Student: How does a nanobody grip a helical surface where greasy side chains lie among lysines, an arginine and several acids? That is the problem at this site on bacterial large ribosomal subunit protein bL12.

The target sequence is MTKDQIIEAIKGMTVLELNELVKACEEEFGVSAAAPVMMGGAPGAAAAPVEEKTEFDVVLASAGAEKIKVIKVVRELTGLGLKEAKDLVDGAPKTLKEGVSKQEAEEIKAKLTEVGASVEVK

The starting nanobody is EVKLVESGGGLVQPGGSLRLSCAASGSTSSIAIMGWYRQTPGKQRDLVADIYDDGSTFYGDSVKGRFTISRDNTKNTVYLQMNSLKPEDTAVYYCYGLTEAFDDYWGQGTQVTVSS

A model of the two together, with the target as the first chain:
């Protein structure tokens, strides 16, 4: 597939589709882009750097002071039983979700932060 | 320190009903969440239902629509009304409580047997 064929395909994309393509290219080639510009670069230069991800893990780092409220949110997010959710909160830092979109991860982080928890998206 | 005491278990025929009670005694700490787990031999305890002090409830899928949990906060007591009982509901039912101080407690269990 030539460079010109790739450019032609990109011309038919919406901004959202282009953004998704950029993310996929970053994942496939192990590079990171600081700006939302079309990727034309070669892969492989960033063998050590963290790849830009499309799937994220959400980690409960700390439950904070309102643990009962955190349990309620955790159960809504995960479907865990009460004891299981209590054990998860007690064992923080613990992974809540794996392999979710950036948007979903930030929504989860926002809900838990609202009740006083500390959350990391990785 | 909290002590949980279950009552109301027993033998019942399929299609029958039982009402379990669990009274909390001891320390006067607010119990934020009370509920029920059940266990059959050789298996882990499974959540049956629980209820928050604000009245919010959660039910396990296998009991939804048949069991109703309620609580009386003035008596620190939780109730489980079990209707339309099936042989697969046979288990030891354990009361579970979680306090605002994040301490949890288990009762000793009460046997429920659903059999002809």
């Amino acid at each position: 597939m030539t460079k010109d064929q790739i450019i032609e395909a990109i011309k038919g994309m919406t901004v959202l589709e282009l953004n998704e393509l950029v993310k996929a290219c970053e994942e496939e080639f192990g590079v990171s882009a600081a700006a939302p510009v079309m990727m034309g670069g070669a892969p492989g230069a960033a063998a050590a750097p963290v790849e830009e991800k499309t799937e994220f893990d959400v980690v409960l780092a700390s439950a904070g002071a309102e643990k009962i409220k955190v349990i309620k949110v955790v159960r809504e997010l995960t479907g865990l039983g009460l004891k299981e959710a209590k054990d998860l909160v007690d064992g923080a830092p613990k992974t809540l979700k794996e392999g979710v979109s950036k948007q979903e991860a930030e929504e989860i982080k926002a809900k838990l932060t609202e009740v006083g928890a500390s959350v990391e998206v990785k | 320190e909290v002590k949980l005491v279950e009552s109301g278990g027993g033998l019942v025929q399929p299609g029958g009903s039982l009402r379990l009670s669990c009274a909390a005694s001891g320390s006067t700490s607010s119990i934020a969440i009370m509920g029920w787990y059940r266990q059959t031999p050789g298996k882990q305890r499974d959540l049956v239902a629980d209820i928050y002090d604000d009245g919010s409830t959660f039910y396990g899928d296998s009991v939804k629509g048949r069991f109703t949990i309620s609580r009386d906060n003035t008596k620190n007591t939780v109730y489980l009304q079990m209707n339309s009982l099936k042989p697969e509901d046979t288990a030891v039912y354990y009361c579970y409580g979680l306090t605002e101080a994040f301490d949890d407690y288990w009762g000793q269990g009460t046997q429920v047997t659903v059999s002809s």

Tutor: It has to cover the hydrocarbon without leaving buried charges unpaired. Every structure and binding outcome here is computed, with no experiment behind it. Numbering runs sequentially along each chain, not by an antibody scheme. The starting design is the current lead until a mutant is predicted to beat it.

Student: The binder's D50, in CDR2, forms a salt bridge with target R75 and rests against L82. Is D50Q enhancing, neutral or detrimental?

Tutor: Detrimental, by prediction. The mutant cannot be placed reliably on the target, so its contacts are unknown. Losing the charge that pairs with R75 is a plausible cause.

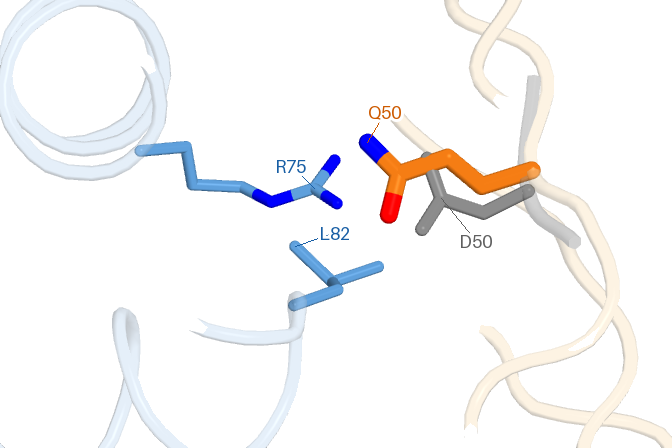
D50Q is shown near target R75 and L82, with the old side chain gray, the new one orange and target residues blue. Throughout, dashed lines are the polar contacts of just the one model drawn; the text counts only contacts that most of the models share.

Student: Is the target bound less tightly after D50E, which lengthens that same acid?

Tutor: Yes, less tightly in the model. E50 keeps both contacts, and binder F102 gains a backbone hydrogen bond to target K86, but framework Y37 loses its bond to the target's K83 backbone. The extra methylene may nudge the interface, so length seems to matter alongside charge.

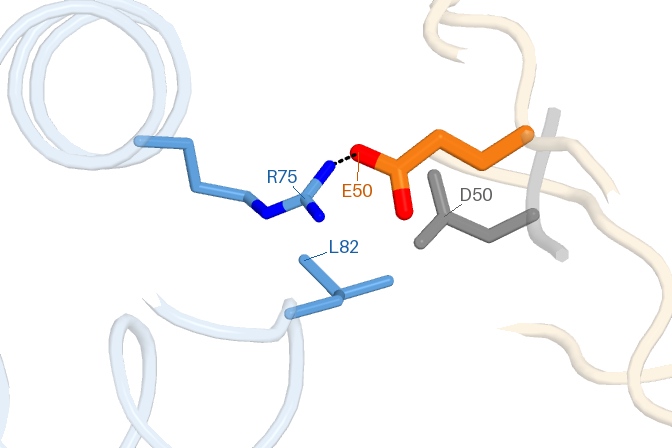
D50E is shown with target R75 and L82.

Student: In CDR3, F102 nestles against target K67, I68, I71, K86, V89 and D90. What is expected of F102L?

Tutor: Binding is likely comparable, so F102 stays. Leucine gives up I68 and V89, while binder Y52 picks up I68. A smaller hydrophobe apparently covers enough of this patch.

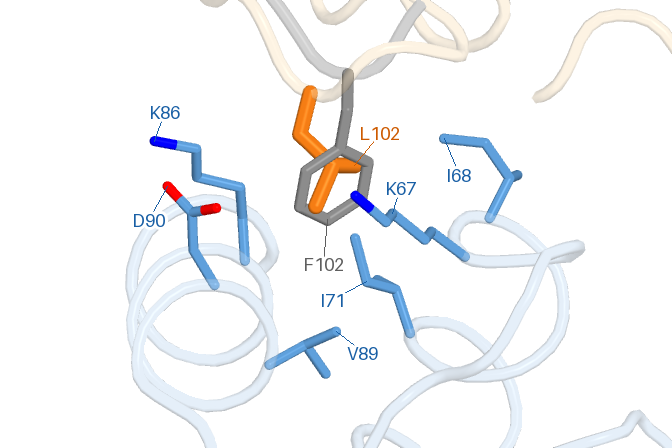
F102L is shown among target K67, I68, I71, K86, V89 and D90.

Student: T99 in CDR3 only grazes target I68. Does T99L affect binding?

Tutor: It isn't predicted to. Leucine stays just as peripheral, so its added hydrocarbon probably finds little to cover.

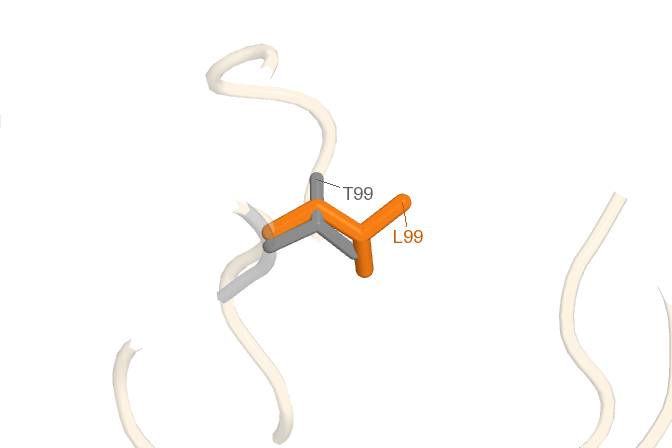
T99L is shown with no target residue close enough to draw.

Student: F58 in CDR2 lies against target R75. How would you classify F58M?

Tutor: Neutral for predicted affinity. Methionine also lies against R75, suggesting that this contact needs no aromatic ring.

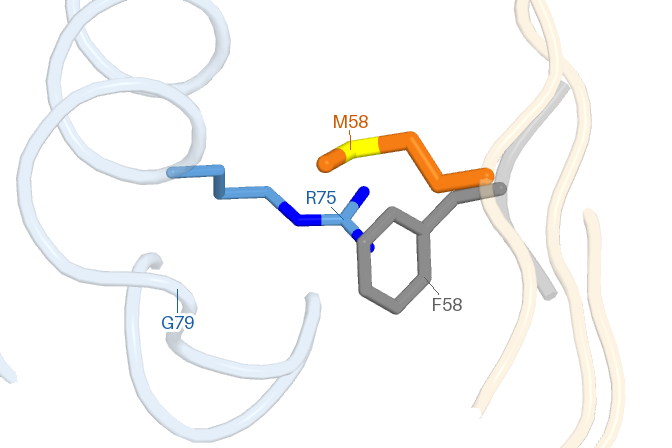
F58M is shown with target R75 and G79.

Student: CDR3's E100 hardly reaches target I68. Does E100L loosen the grip?

Tutor: No, the modelled grip is about equally tight. Leucine also just brushes I68, and the lost charge seems to matter little.

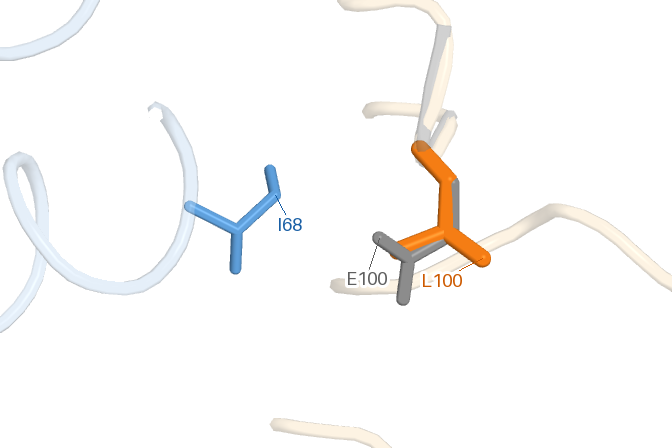
E100L is shown beside target I68.

Student: Y52 in CDR2 leans on target K72 and hydrogen-bonds to R75, while binder F102 covers the patch around I71. What is expected of Y52Q with F102Q?

Tutor: Binding is likely impaired. Q52 hydrogen-bonds to K72 but lets go of R75, and binder D54 and S56 lose their links to K72. Q102 touches K67 and makes a backbone hydrogen bond to K86, abandoning I68, I71 and V89. Polar amides probably cover these surfaces poorly, though neither change can be blamed alone.

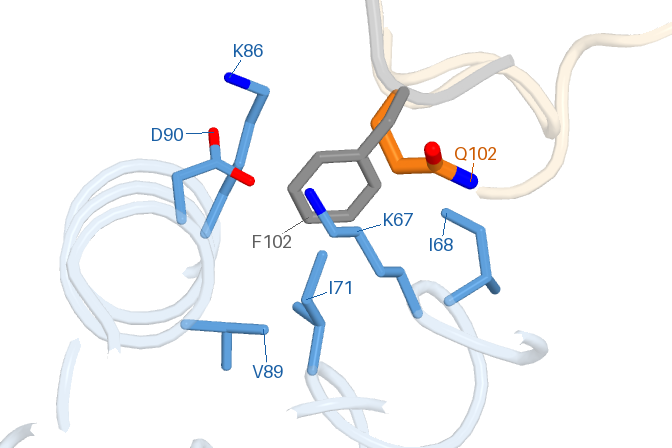
F102Q is shown among target K67, I68, I71, K86, V89 and D90.

Student: Back at binder F58, against target R75, does the branched side chain of F58I make a difference?

Tutor: It doesn't appear to in the prediction. Isoleucine keeps the R75 contact, so the position seems tolerant of different hydrophobic shapes.

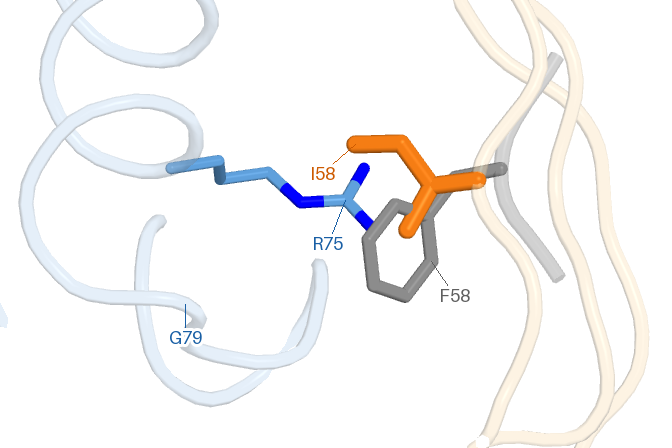
F58I is shown with target R75 and G79.

Student: F58N swaps that ring beside R75 for a small amide. Enhancing, neutral or detrimental?

Tutor: Predicted to be enhancing, and this mutant becomes the current lead. Asparagine rests on R75 as the others do, so the contacts don't explain the gain. A polar group may simply suit the arginine's surroundings better.

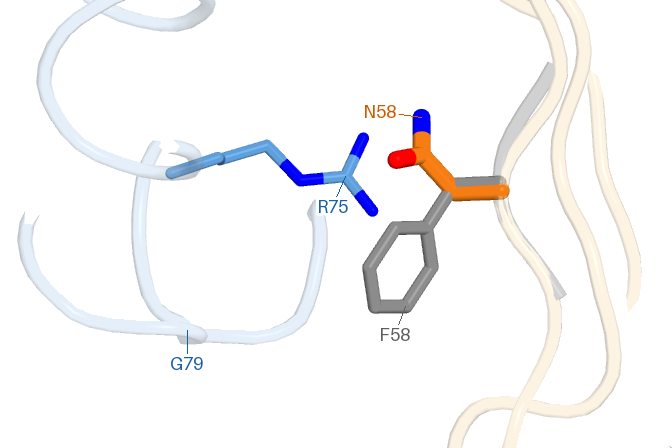
F58N is shown with target R75 and G79.

Student: Y52S removes the binder ring that meets target K72 and R75. Is the target held less tightly?

Tutor: Yes, less tightly than by the current lead, the model says. The nanobody sits differently, with S52 against target K86. Serine keeps a hydroxyl but presumably lacks the reach and surface to support the original arrangement.

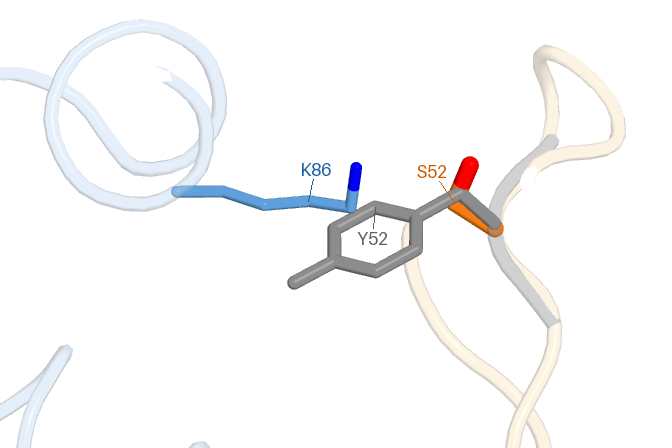
Y52S is shown near target K86, with the old binder laid onto the new pose.

Student: CDR3's D104 forms salt bridges with target K83 and K86, close to the like charge of D87. What is the outlook for D104E?

Tutor: Likely impaired binding. Both bridges persist, as does the nearby acid, but E104 now lies against K83 while binder Y96 and W106 lose their contact with it. The longer chain may displace useful aromatic packing.

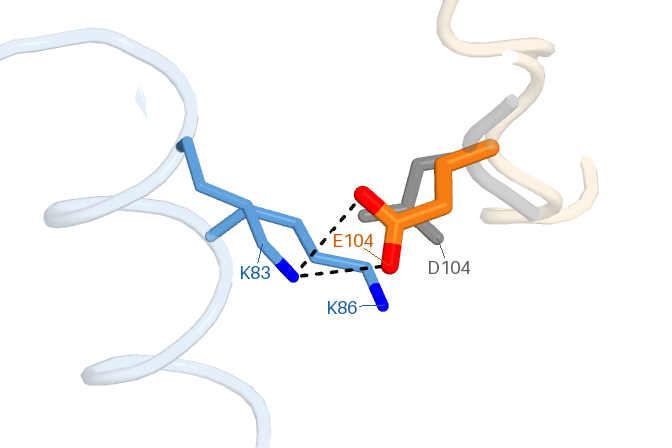
D104E is shown with target K83 and K86.

Student: Does D50A together with D104E affect binding? The original acids pair with target R75 and with K83 and K86, respectively.

Tutor: It seems to: predicted binding weakens. The nanobody docks another way, with A50 skimming target I68 and E104 pairing with K72. Losing the R75 anchor could contribute, but D104E is unfavorable even alone.

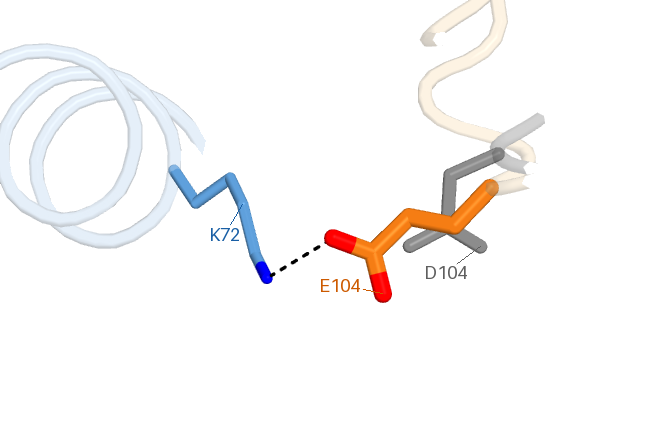
D104E is shown near target K72, with the old binder laid onto the new pose.

Student: How would you classify E100D, shortening the binder acid at the fringe of target I68?

Tutor: Neutral, as computed, so E100 stays. Aspartate remains at the fringe, which fits a position contributing little.

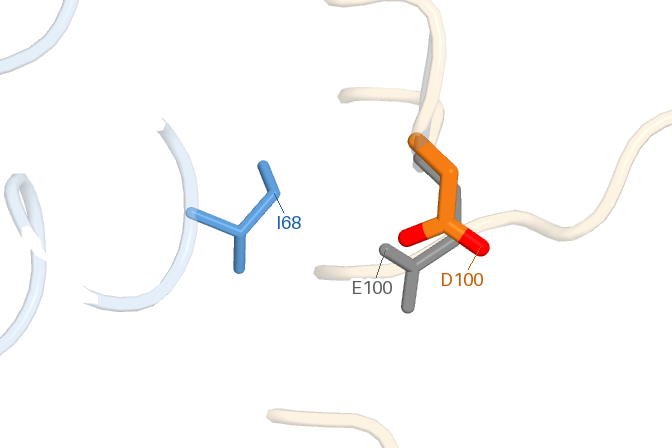
E100D is shown beside target I68.

Student: L98 in CDR3 contacts target I68 and K86. Is binding looser after L98I?

Tutor: No, it is predicted to be tighter, and I98 joins N58 in the current lead. Isoleucine keeps K86 and trades I68 for L82, while binder F102 gains a backbone hydrogen bond to K86. Branching nearer the backbone may fit this surface better. That hydrogen bond also appears with D50E, so it is no guarantee of improvement.

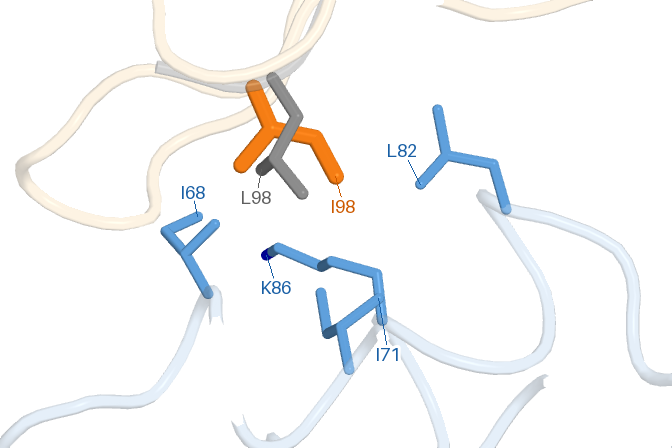
L98I is shown among target I68, I71, L82 and K86.

Student: Binder N58 touches target R75, and D104 bridges to K83 and K86. What do you expect from N58F with D104Q?

Tutor: Likely weaker binding than the current lead's. F58 touches R75 and E76, while Q104 stays against both lysines without salt bridges. The missing charge probably costs something, but this mutant also undoes the favorable F58N.

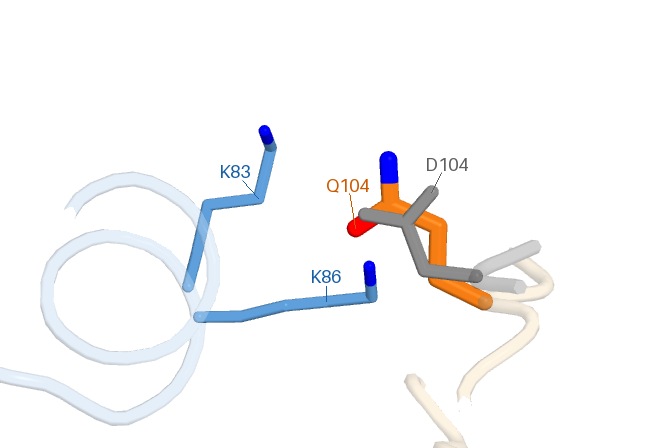
D104Q is shown with target K83 and K86.

Student: In CDR2, S56 hydrogen-bonds to target K72, and Y52 now meets I68, K72 and R75. Do Y52T and S56R together alter binding?

Tutor: They seem to: modelled binding weakens. R56 gains a salt bridge with target E76 and a backbone hydrogen bond to R75, but T52 retains only K72. Binder D54 and D104 lose their bridges to K72 and K86, respectively. Removing tyrosine is the suspect, given Y52S, though arginine's own effect isn't isolated.

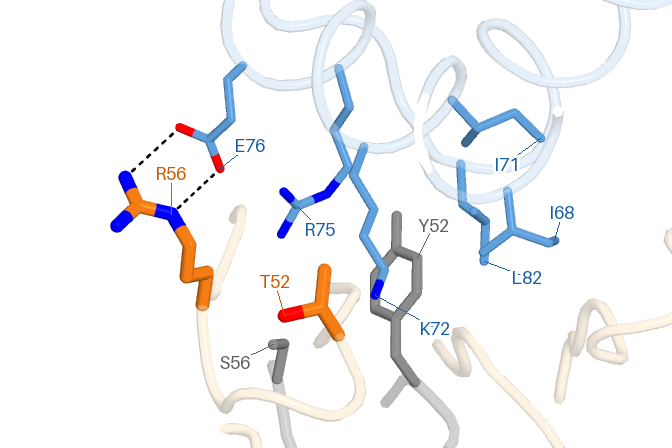
Y52T and S56R are shown with target I68, I71, K72, R75, E76 and L82.

Student: How would you classify S56K with D103E? Binder S56 bonds to target K72, and CDR3's D103 has no lasting target contact.

Tutor: Enhancing, by prediction, so both enter the current lead. K56 pairs with target E76, and binder D53 replaces D54 as K72's partner. Binder I33 leaves I68, and D104 is no longer close to target D87. E103 still has no steady partner. The new charge pairing is a plausible explanation, but neither change is tested alone.

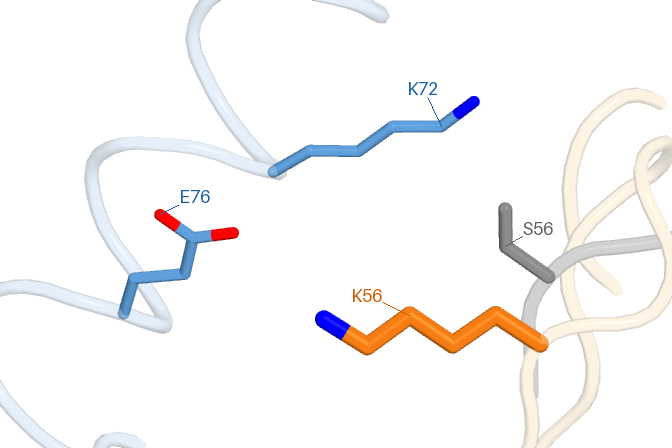
S56K is shown with target K72 and E76.

Student: Which design comes out best overall?

Tutor: The one carrying S56K, F58N, L98I and D103E, which is predicted to be far better than the start and has a confidently modelled interface.

Its sequence is EVKLVESGGGLVQPGGSLRLSCAASGSTSSIAIMGWYRQTPGKQRDLVADIYDDGKTNYGDSVKGRFTISRDNTKNTVYLQMNSLKPEDTAVYYCYGITEAFEDYWGQGTQVTVSS

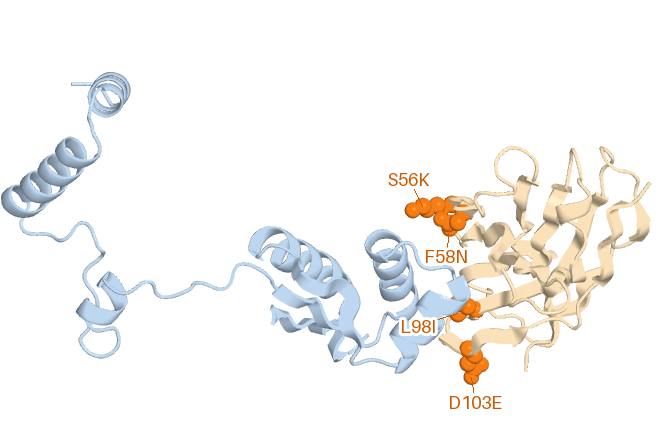
The whole final complex is shown with the target pale blue, the binder pale orange and side chains that differ from the start as orange spheres.

Student: So what does this target want from a binder?

Tutor: The predictions favor hydrophobic cover flanked by precisely placed charges. Short acids suit binder positions 50, facing target R75, and 104, facing K83 and K86. Tyrosine at 52 spans K72 and R75, isoleucine at 98 fits against L82 and K86, and phenylalanine or leucine at 102 covers the patch around I71. Asparagine is preferred at 58, and lysine at 56 can pair with target E76, although its support comes only alongside E103. Binder Y37, Y96 and W106 also gather around target K83, but no alternatives are tested there.

The predictions argue against lengthening either key aspartate or shrinking Y52. Neutralizing D50 also fares badly, as do the double mutants with glutamine at 102 or 104. Extra hydrocarbon at 99 or 100, where the target is almost out of reach, brings no expected gain.